# Minibinder variants against anaerobic ribonucleoside-triphosphate reductase-activating protein

The target is anaerobic ribonucleoside-triphosphate reductase-activating protein. Its site combines a strand near the N-terminus, several loops and a helical stretch near the C-terminus.

Target sequence: MTWNTPKPGEWKSEELSQGRIIDYKAFNFVDGEGVRNSLYVAGCMFHCEGCYNVATWSFNAGIPYTAELEKQIMEDLAQPYVQGLTLLGGEPFLNTGILLPLVKRIRKELPEKDIWSWTGYTWEEMMLETPDKLELLSLIDILVDGRYDRTKRNLMLQFRGSSNQRIIDVQKSLESGQVVIWDRLNDGQESYEQVKRE

Starting minibinder, 79 residues: SKIKRRAIFLADKFIEQAFRGKDEGDMLRAQDEASALIEKVDTAEESAEAVAAVLKKYGISTADYAMRNLLEGLRYLYQ

In silico complex, binder last:
Amino acid sequence: MTWNTPKPGEWKSEELSQGRIIDYKAFNFVDGEGVRNSLYVAGCMFHCEGCYNVATWSFNAGIPYTAELEKQIMEDLAQPYVQGLTLLGGEPFLNTGILLPLVKRIRKELPEKDIWSWTGYTWEEMMLETPDKLELLSLIDILVDGRYDRTKRNLMLQFRGSSNQRIIDVQKSLESGQVVIWDRLNDGQESYEQVKRE
Amino acid sequence: SKIKRRAIFLADKFIEQAFRGKDEGDMLRAQDEASALIEKVDTAEESAEAVAAVLKKYGISTADYAMRNLLEGLRYLYQ
């Protein structure tokens, strides 16, 4: 078995989350478009074979999410050279108790900043999920969906580890009722040298 | 200047990430060298190229998309 597969609504963030984060990494260059700050939540139920970060599976791992950490996140995100916040870790959509209030605050105070999130759910599975997950999704700009599949691993892919994963424009997808792939995905077709000259 | 200090901050973060698992002494020298070059230039492109040149000197490879992200951040600072 390559991962655990939930029935719709089977995994409830309210029941699983312990309000903890694995790590917070400010000002990085590899977790989405632009300079990003990345928040890694604790807990995952998918347990994909070959997962890069088994340590994030426990909901009791890491440290508590605190008001002081949130203050730091907001201050870092406000910096003009930071494009946005990336939600990672275990499974962001199994920590809606942390992430939903944070993302709502960002939309209120820093509406120009974007929000990226990874998830082990597919878009199709997410559409059948609980209201808290759907609300969080509605506030996100880019979703990288799908479980890590070791048999489809490809090091040349931008922002994802395996080719089954998609980079989805959430707002366009919600508006159209179908999956819309992020239109700036180029998987190395537009090199740094080319962009520098432009 | 304030712009250059912030550009150096971003460059230091990028170089720190690029040297993960590598010699710390070389990382610190690379940061100092990039800072010195950034002080002498006035554009985001020149600052990003300074970082790229220093990393090349030390034999450190980085993903193209990471360099693009650095350039984008620097463009916000220098605009």
């Amino acid at each position: 078995m390559t991962w655990n597969t939930p029935k719709p609504g089977e995994w409830k963030s309210e029941e699983l989350s312990q309000g903890r984060i694995i790590d917070y990494k400010a000002f990085n260059f590899v977790d989405g478009e632009g300079v990003r700050n990345s928040l890694y939540v604790a807990g995952c139920m998918f347990h994909c074979e070959g997962c890069y970060n088994v340590a994030t599976w426990s909901f009791n791992a890491g440290i508590p999410y605190t008001a002081e950490l949130e203050k730091q996140i907001m201050e870092d995100l406000a910096q003009p050279y930071v494009q946005g916040l990336t939600l990672l870790g275990g499974e962001p959509f199994l920590n809606t108790g942390i992430l939903l209030p944070l993302v709502k605050r960002i939309r209120k105070e820093l509406p120009e900043k974007d929000i990226w999130s990874w998830t082990g759910y597919t878009w199709e599975e997410m559409m059948l999920e609980t209201p808290d997950k759907l609300e969080l999704l509605s506030l996100i700009d880019i979703l990288v969906d799908g479980r890590y599949d070791r048999t489809k691993r490809n090091l040349m892919l931008q922002f994802r580890g395996s080719s089954n994963q998609r980079i989805i424009d959430v707002q366009k997808s919600l508006e159209s009722g179908q999956v819309v792939i992020w239109d700036r995905l180029n998987d190395g077709q537009e090199s740094y040298e080319q962009v520098k000259r432009e | 200047s304030k712009i250059k200090r912030r550009a150096i901050f971003l460059a230091d973060k990028f170089i720190e990430q690029a040297f993960r698992g590598k010699d710390e002494g070389d990382m610190l020298r690379a940061q100092d060298e990039a800072s010195a070059l950034i002080e002498k230039v006035d554009t985001a492109e020149e600052s990003a190229e300074a970082v790229a040149a220093v990393l090349k000197k030390y034999g450190i490879s980085t993903a193209d998309y990471a360099m693009r992200n650095l350039l984008e951040g620097l463009r916000y600072l220098y605009q």

Binder helix 1 lies against target F27, F29 and Y81, helix 3 meets target Y192 and K196, and helix 4 spans both patches. Below, target residues are labelled as such, and all others belong to the binder. All structures and outcomes are computed predictions, untested by experiment.

## 1. F9Y

F9, in helix 1, rests against target F27 and Y81. With F9Y, the variant scores below the starting design, which remains the running best. Y9 keeps target F27, now also touched by L10, but loses target Y81. The added hydroxyl may suit this nonpolar contact poorly.

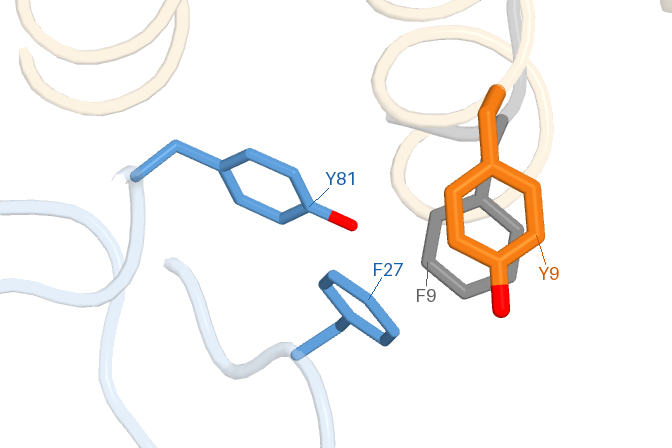
F9Y beside target F27 and Y81, with the old side chain in gray, the new one in orange and target residues in blue. In every panel, a dashed line is a polar contact in that particular model; only those that persist from model to model count as bonds in the text.

## 2. M67S

M67S shortens a helix 4 side chain that touches target Y192. The variant scores about level with the running best and is not kept. S67 has no stable target contact, and E45 and E49 lose their contacts with target K196, suggesting that these interactions contribute little.

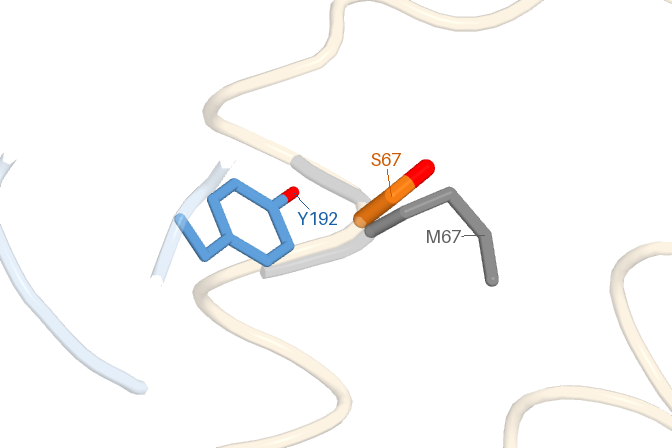
M67S beside target Y192.

## 3. A66F

A66, in helix 4, only grazes target F29 and V30. A66F leaves the modelled interaction essentially unchanged and is set aside. The new ring meets target V30 while Y65 loses it, so one contact may simply replace another.

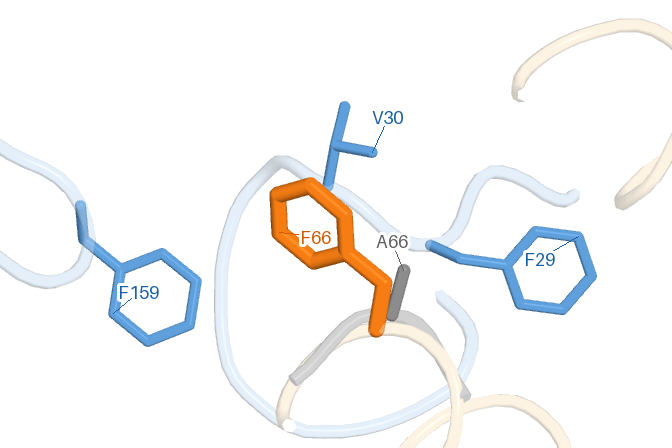
A66F with target F29, V30 and F159.

## 4. N69W

N69, in helix 4, hydrogen-bonds to the backbone of target F29, G32 and G34. With N69W the modelled interaction gets weaker, and asparagine stays. The variant cannot be placed reliably on the target. A bulky indole probably cannot reproduce the small amide's bonds to this loop.

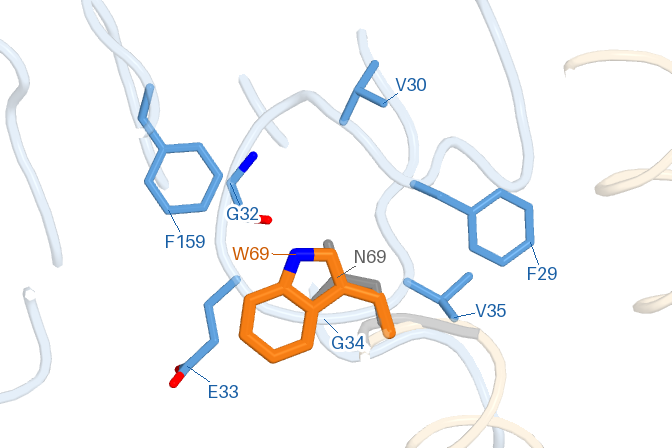
N69W with target F29, G32, G34 and their neighbours.

## 5. E49D

E49D shortens a helix 3 residue that forms a salt bridge with target K196 and lies near the like charge of target E193. The variant scores on a par with the running best and is not adopted. D49 retains both relationships and hydrogen-bonds to target Y192, so either acid appears to serve.

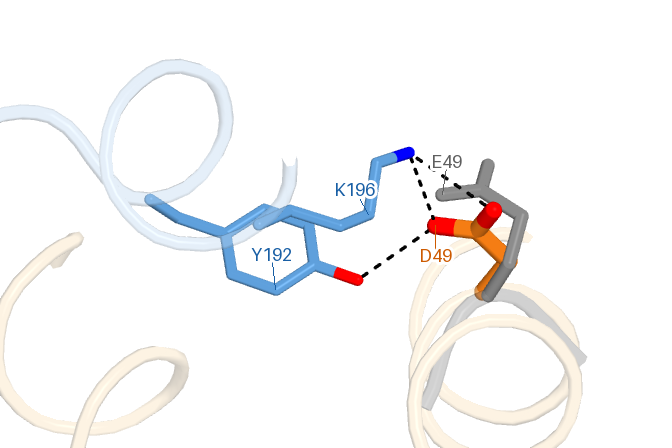
E49D with target Y192 and K196.

## 6. R68L

R68, in helix 4, lies along target S191, Y192 and V195. R68L makes no appreciable difference to the modelled interaction, and arginine is retained. Leucine still touches target Y192 and V195, suggesting that nonpolar contact matters more than charge here in this design.

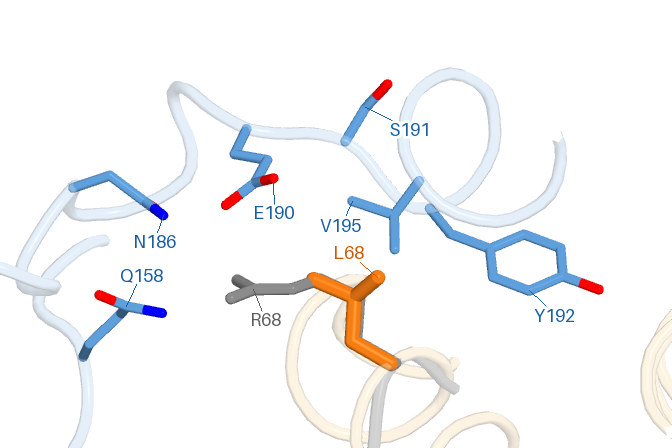
R68L with target S191, Y192, V195 and nearby residues.

## 7. N69Q

N69Q adds a methylene to the side chain that bonds to the backbone of target F29, G32 and G34. The variant scores far below the running best and is dropped. Its position on the target is uncertain. Since both glutamine and tryptophan do worse, the loop probably needs an amide at precisely asparagine's reach.

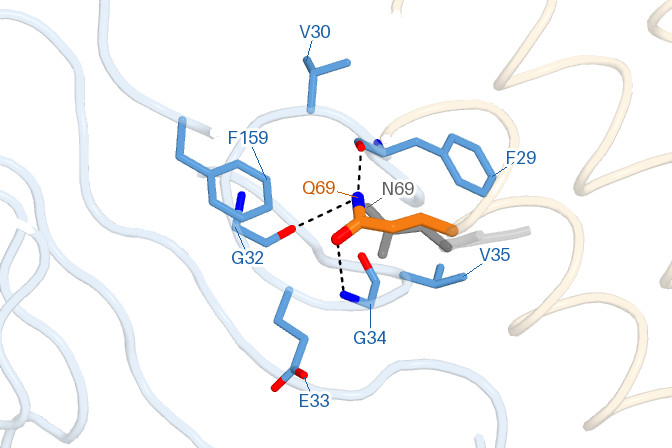
N69Q with target F29, G32, G34 and their neighbours.

## 8. F14I and Q17Y

In helix 1, F14 touches target F29 and Q17 touches target V30. With F14I and Q17Y together, the modelled interaction gets much weaker, and neither is kept. No dependable arrangement of the complex emerges. Lost aromatic contact at position 14 or crowding at 17 could be responsible, but the effects cannot be separated.

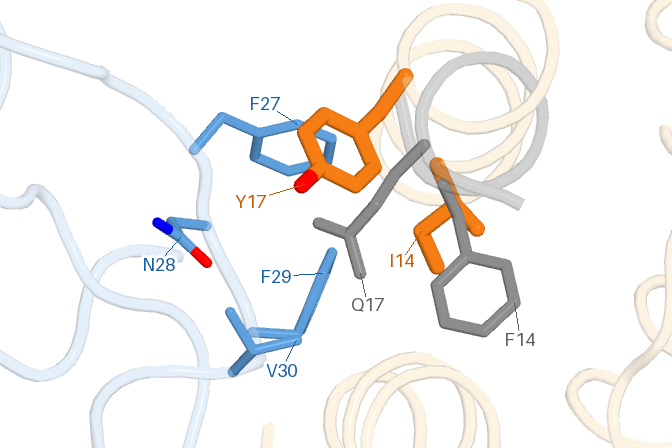
F14I and Q17Y with target F27, N28, F29 and V30.

## 9. E72K

E72K reverses the charge of a helix 4 residue that makes no consistent target contact. The variant scores far above the running best and replaces it. K72 forms a salt bridge with target E33 and a hydrogen bond with target Q83, although it lies near the positive target R184. Elsewhere, Y65 and R68 engage target Q158, and Q17 bonds to the backbone of target F27. The likely explanation is that an acid poorly suited to the neighbourhood of target E33 gives way to a complementary charge.

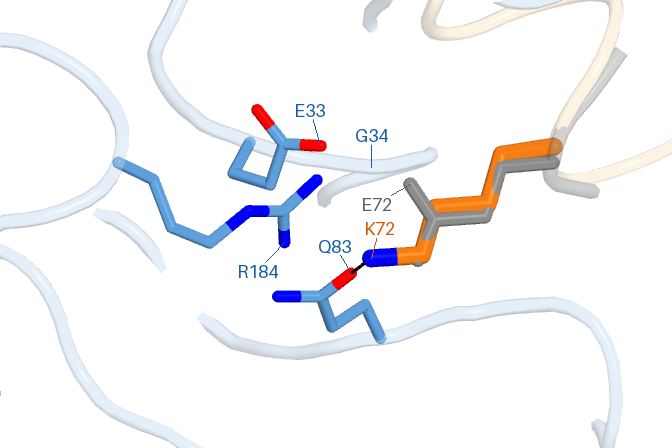
E72K with target E33, G34, Q83 and R184.

## 10. D64Y

D64, in helix 4, touches target S191 and Y192 and bonds to the latter's backbone. When D64Y is added, the variant scores below the running best, so aspartate stays. Y64 instead hydrogen-bonds to target Q158 and the backbone of target N186 and G188, while L10 loses target V35. The new bonds apparently do not compensate for the original fit.

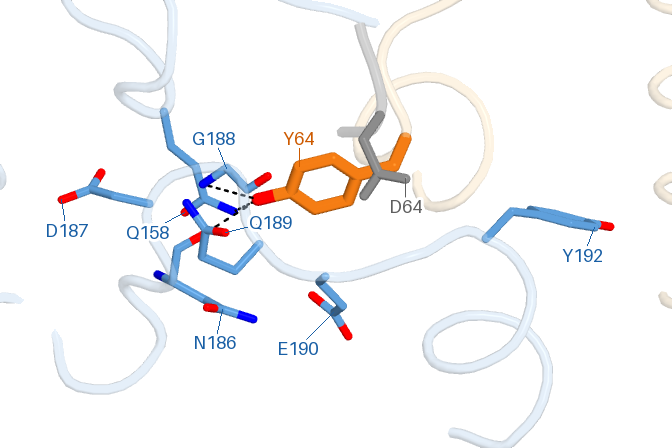
D64Y with target Q158, N186, G188, Y192 and nearby residues.

## 11. F9M

In the running best, F9 touches target F27. The F9M variant scores about the same and is not carried forward. Methionine reaches both target F27 and Y81, while Q17 and R68 lose hydrogen bonds. A flexible nonpolar chain seems an adequate substitute for the ring.

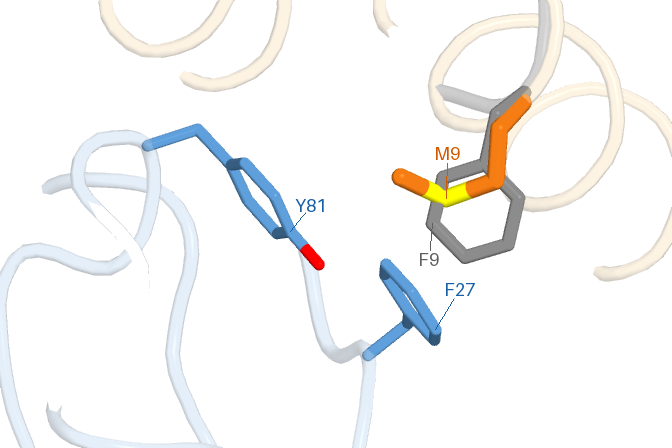
F9M with target F27 and Y81.

## 12. F9D

F9D puts a short acid in place of the ring that meets target F27. The modelled interaction gets weaker, and phenylalanine is retained. D9 makes no lasting contact with the target. Together with the tyrosine and methionine variants, this suggests a preference for a sizeable, wholly nonpolar side chain.

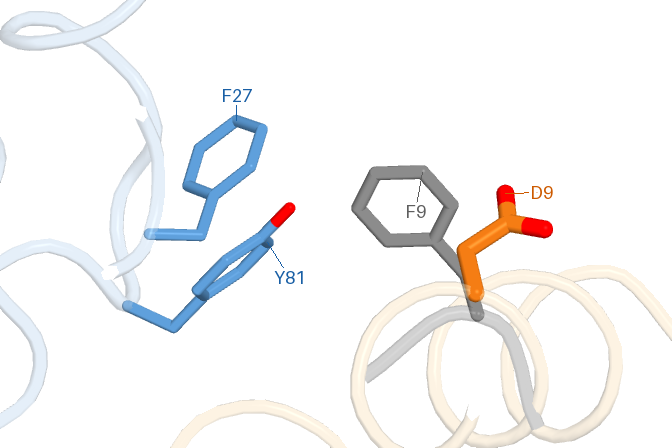
F9D with target F27 and Y81.

## 13. Y76V

Y76, in helix 4, sits against target P80 and Y81. The Y76V variant scores above the running best, and the mutation is carried forward with E72K. Valine keeps both contacts, while Q17 shifts its backbone hydrogen bond from target F27 to target F29. A compact side chain may fit more easily, but the contacts do not clearly explain the gain.

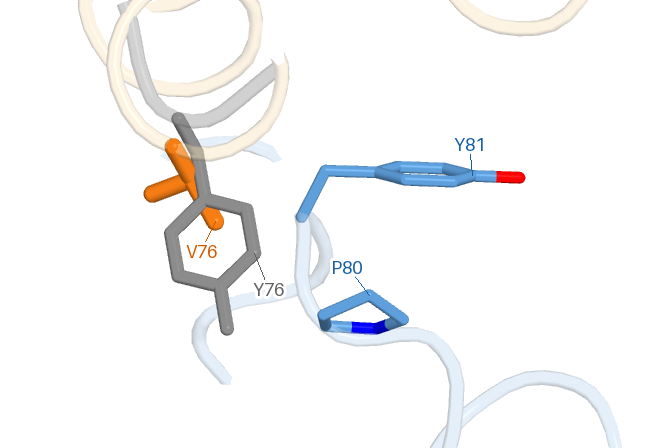
Y76V with target P80 and Y81.

## 14. L10K

L10, in helix 1, nestles among target F29, V35 and Y81. With L10K the modelled interaction gets much weaker, and leucine stays. The binder has no reliable placement, plausibly because burying a charge among these hydrophobic side chains is costly.

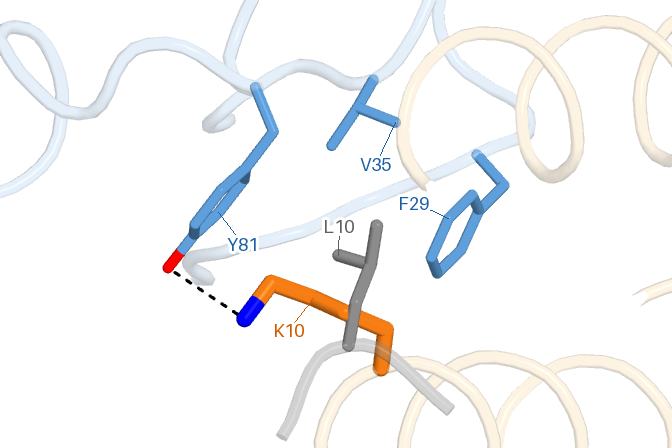
L10K with target F29, V35 and Y81.

## 15. L10F and L71F

L10F and L71F enlarge two leucines, the first touching target F29, V35 and Y81, the second, in helix 4, touching target Y192, V195 and K196. The variant scores far below the running best and is discarded. F71 keeps the same partners, whereas F10 loses target F29 and V35 and meets target F27 and Y81. This hints at a poor fit at position 10, although neither mutation is tested alone.

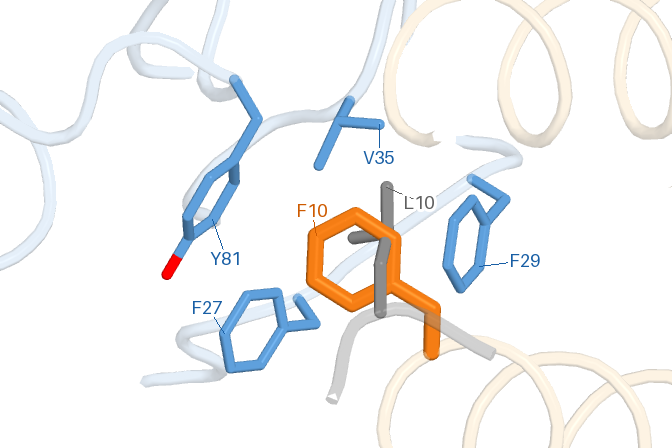
L10F with target F27, F29, V35 and Y81.

## 16. Q17S and G73N

Q17 touches target F29 and bonds to its backbone, while G73, in helix 4, just brushes target V35 and Y81. With Q17S and G73N, the modelled interaction gets far weaker, and the running best stands. The geometry of the complex is uncertain. Serine may be too short for the bond, or asparagine too large for the space, and either or both could account for the loss.

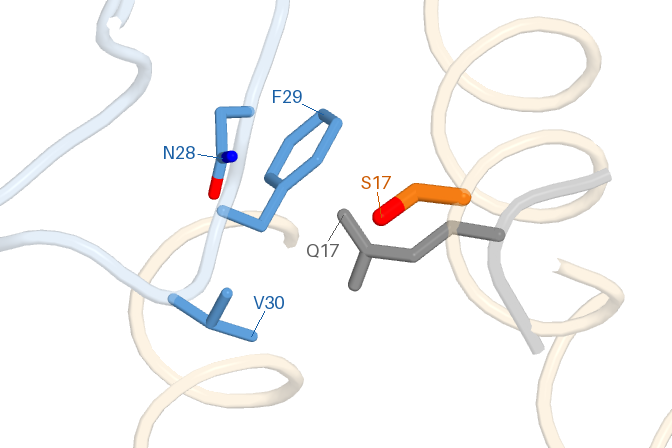
Q17S with target N28, F29 and V30.

## 17. R20E and L77I

R20E changes a loop arginine near the like charge of target K25, and L77I changes a helix 4 leucine touching target Y81. The variant scores above the running best, and both mutations are kept. E20 forms a salt bridge with target K25, while I77 maintains the contact with target Y81. Turning repulsion into attraction is a plausible reason, but the gain can only be assigned to the pair.

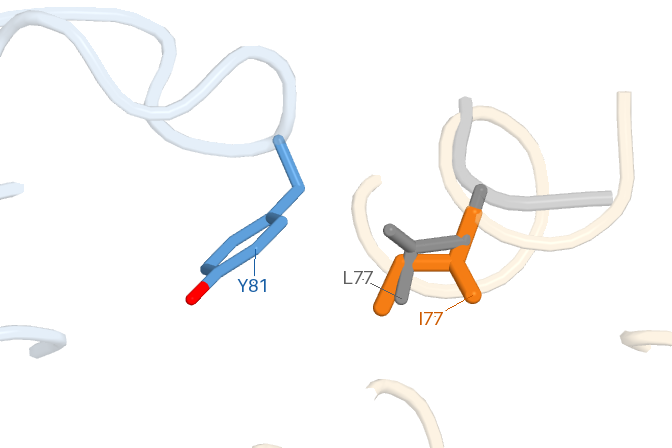
L77I beside target Y81.

## The best design and what the target favors

The best design carries R20E, E72K, Y76V and L77I. It scores far above the start, and its interface is predicted with confidence.

Final sequence: SKIKRRAIFLADKFIEQAFEGKDEGDMLRAQDEASALIEKVDTAEESAEAVAAVLKKYGISTADYAMRNLLKGLRVIYQ

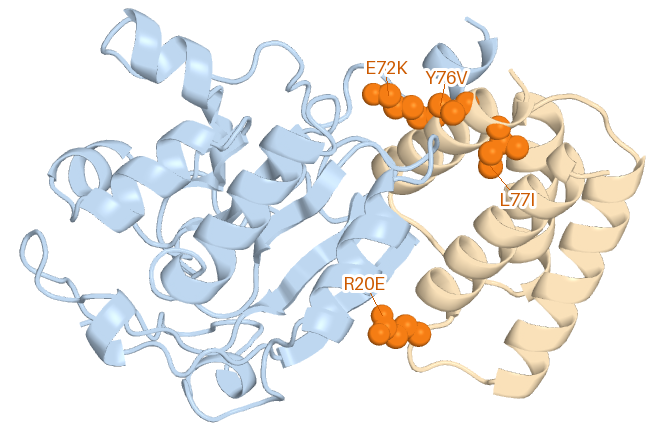
The final complex, with the target in pale blue, the binder in pale orange and side chains that differ from the start as orange spheres.

The predictions favor a nonpolar face against target F27, F29, V35 and Y81, with leucine at binder position 10, phenylalanine or methionine at 9, and valine over tyrosine at 76. The preferred polar contacts are asparagine at 69 for the backbone of target F29, G32 and G34, lysine at 72 for target E33 and Q83, and aspartate over tyrosine at 64 beside target Y192. Support for F14, Q17, E20, L71, G73 and I77 is less direct, since it comes from paired mutations. Positions 49, 66, 67 and 68 tolerate the substitutions tried, without benefit.

The predictions disfavor polar groups at position 9, lysine and possibly an aromatic ring at 10, larger side chains at 69, and an acid at 72.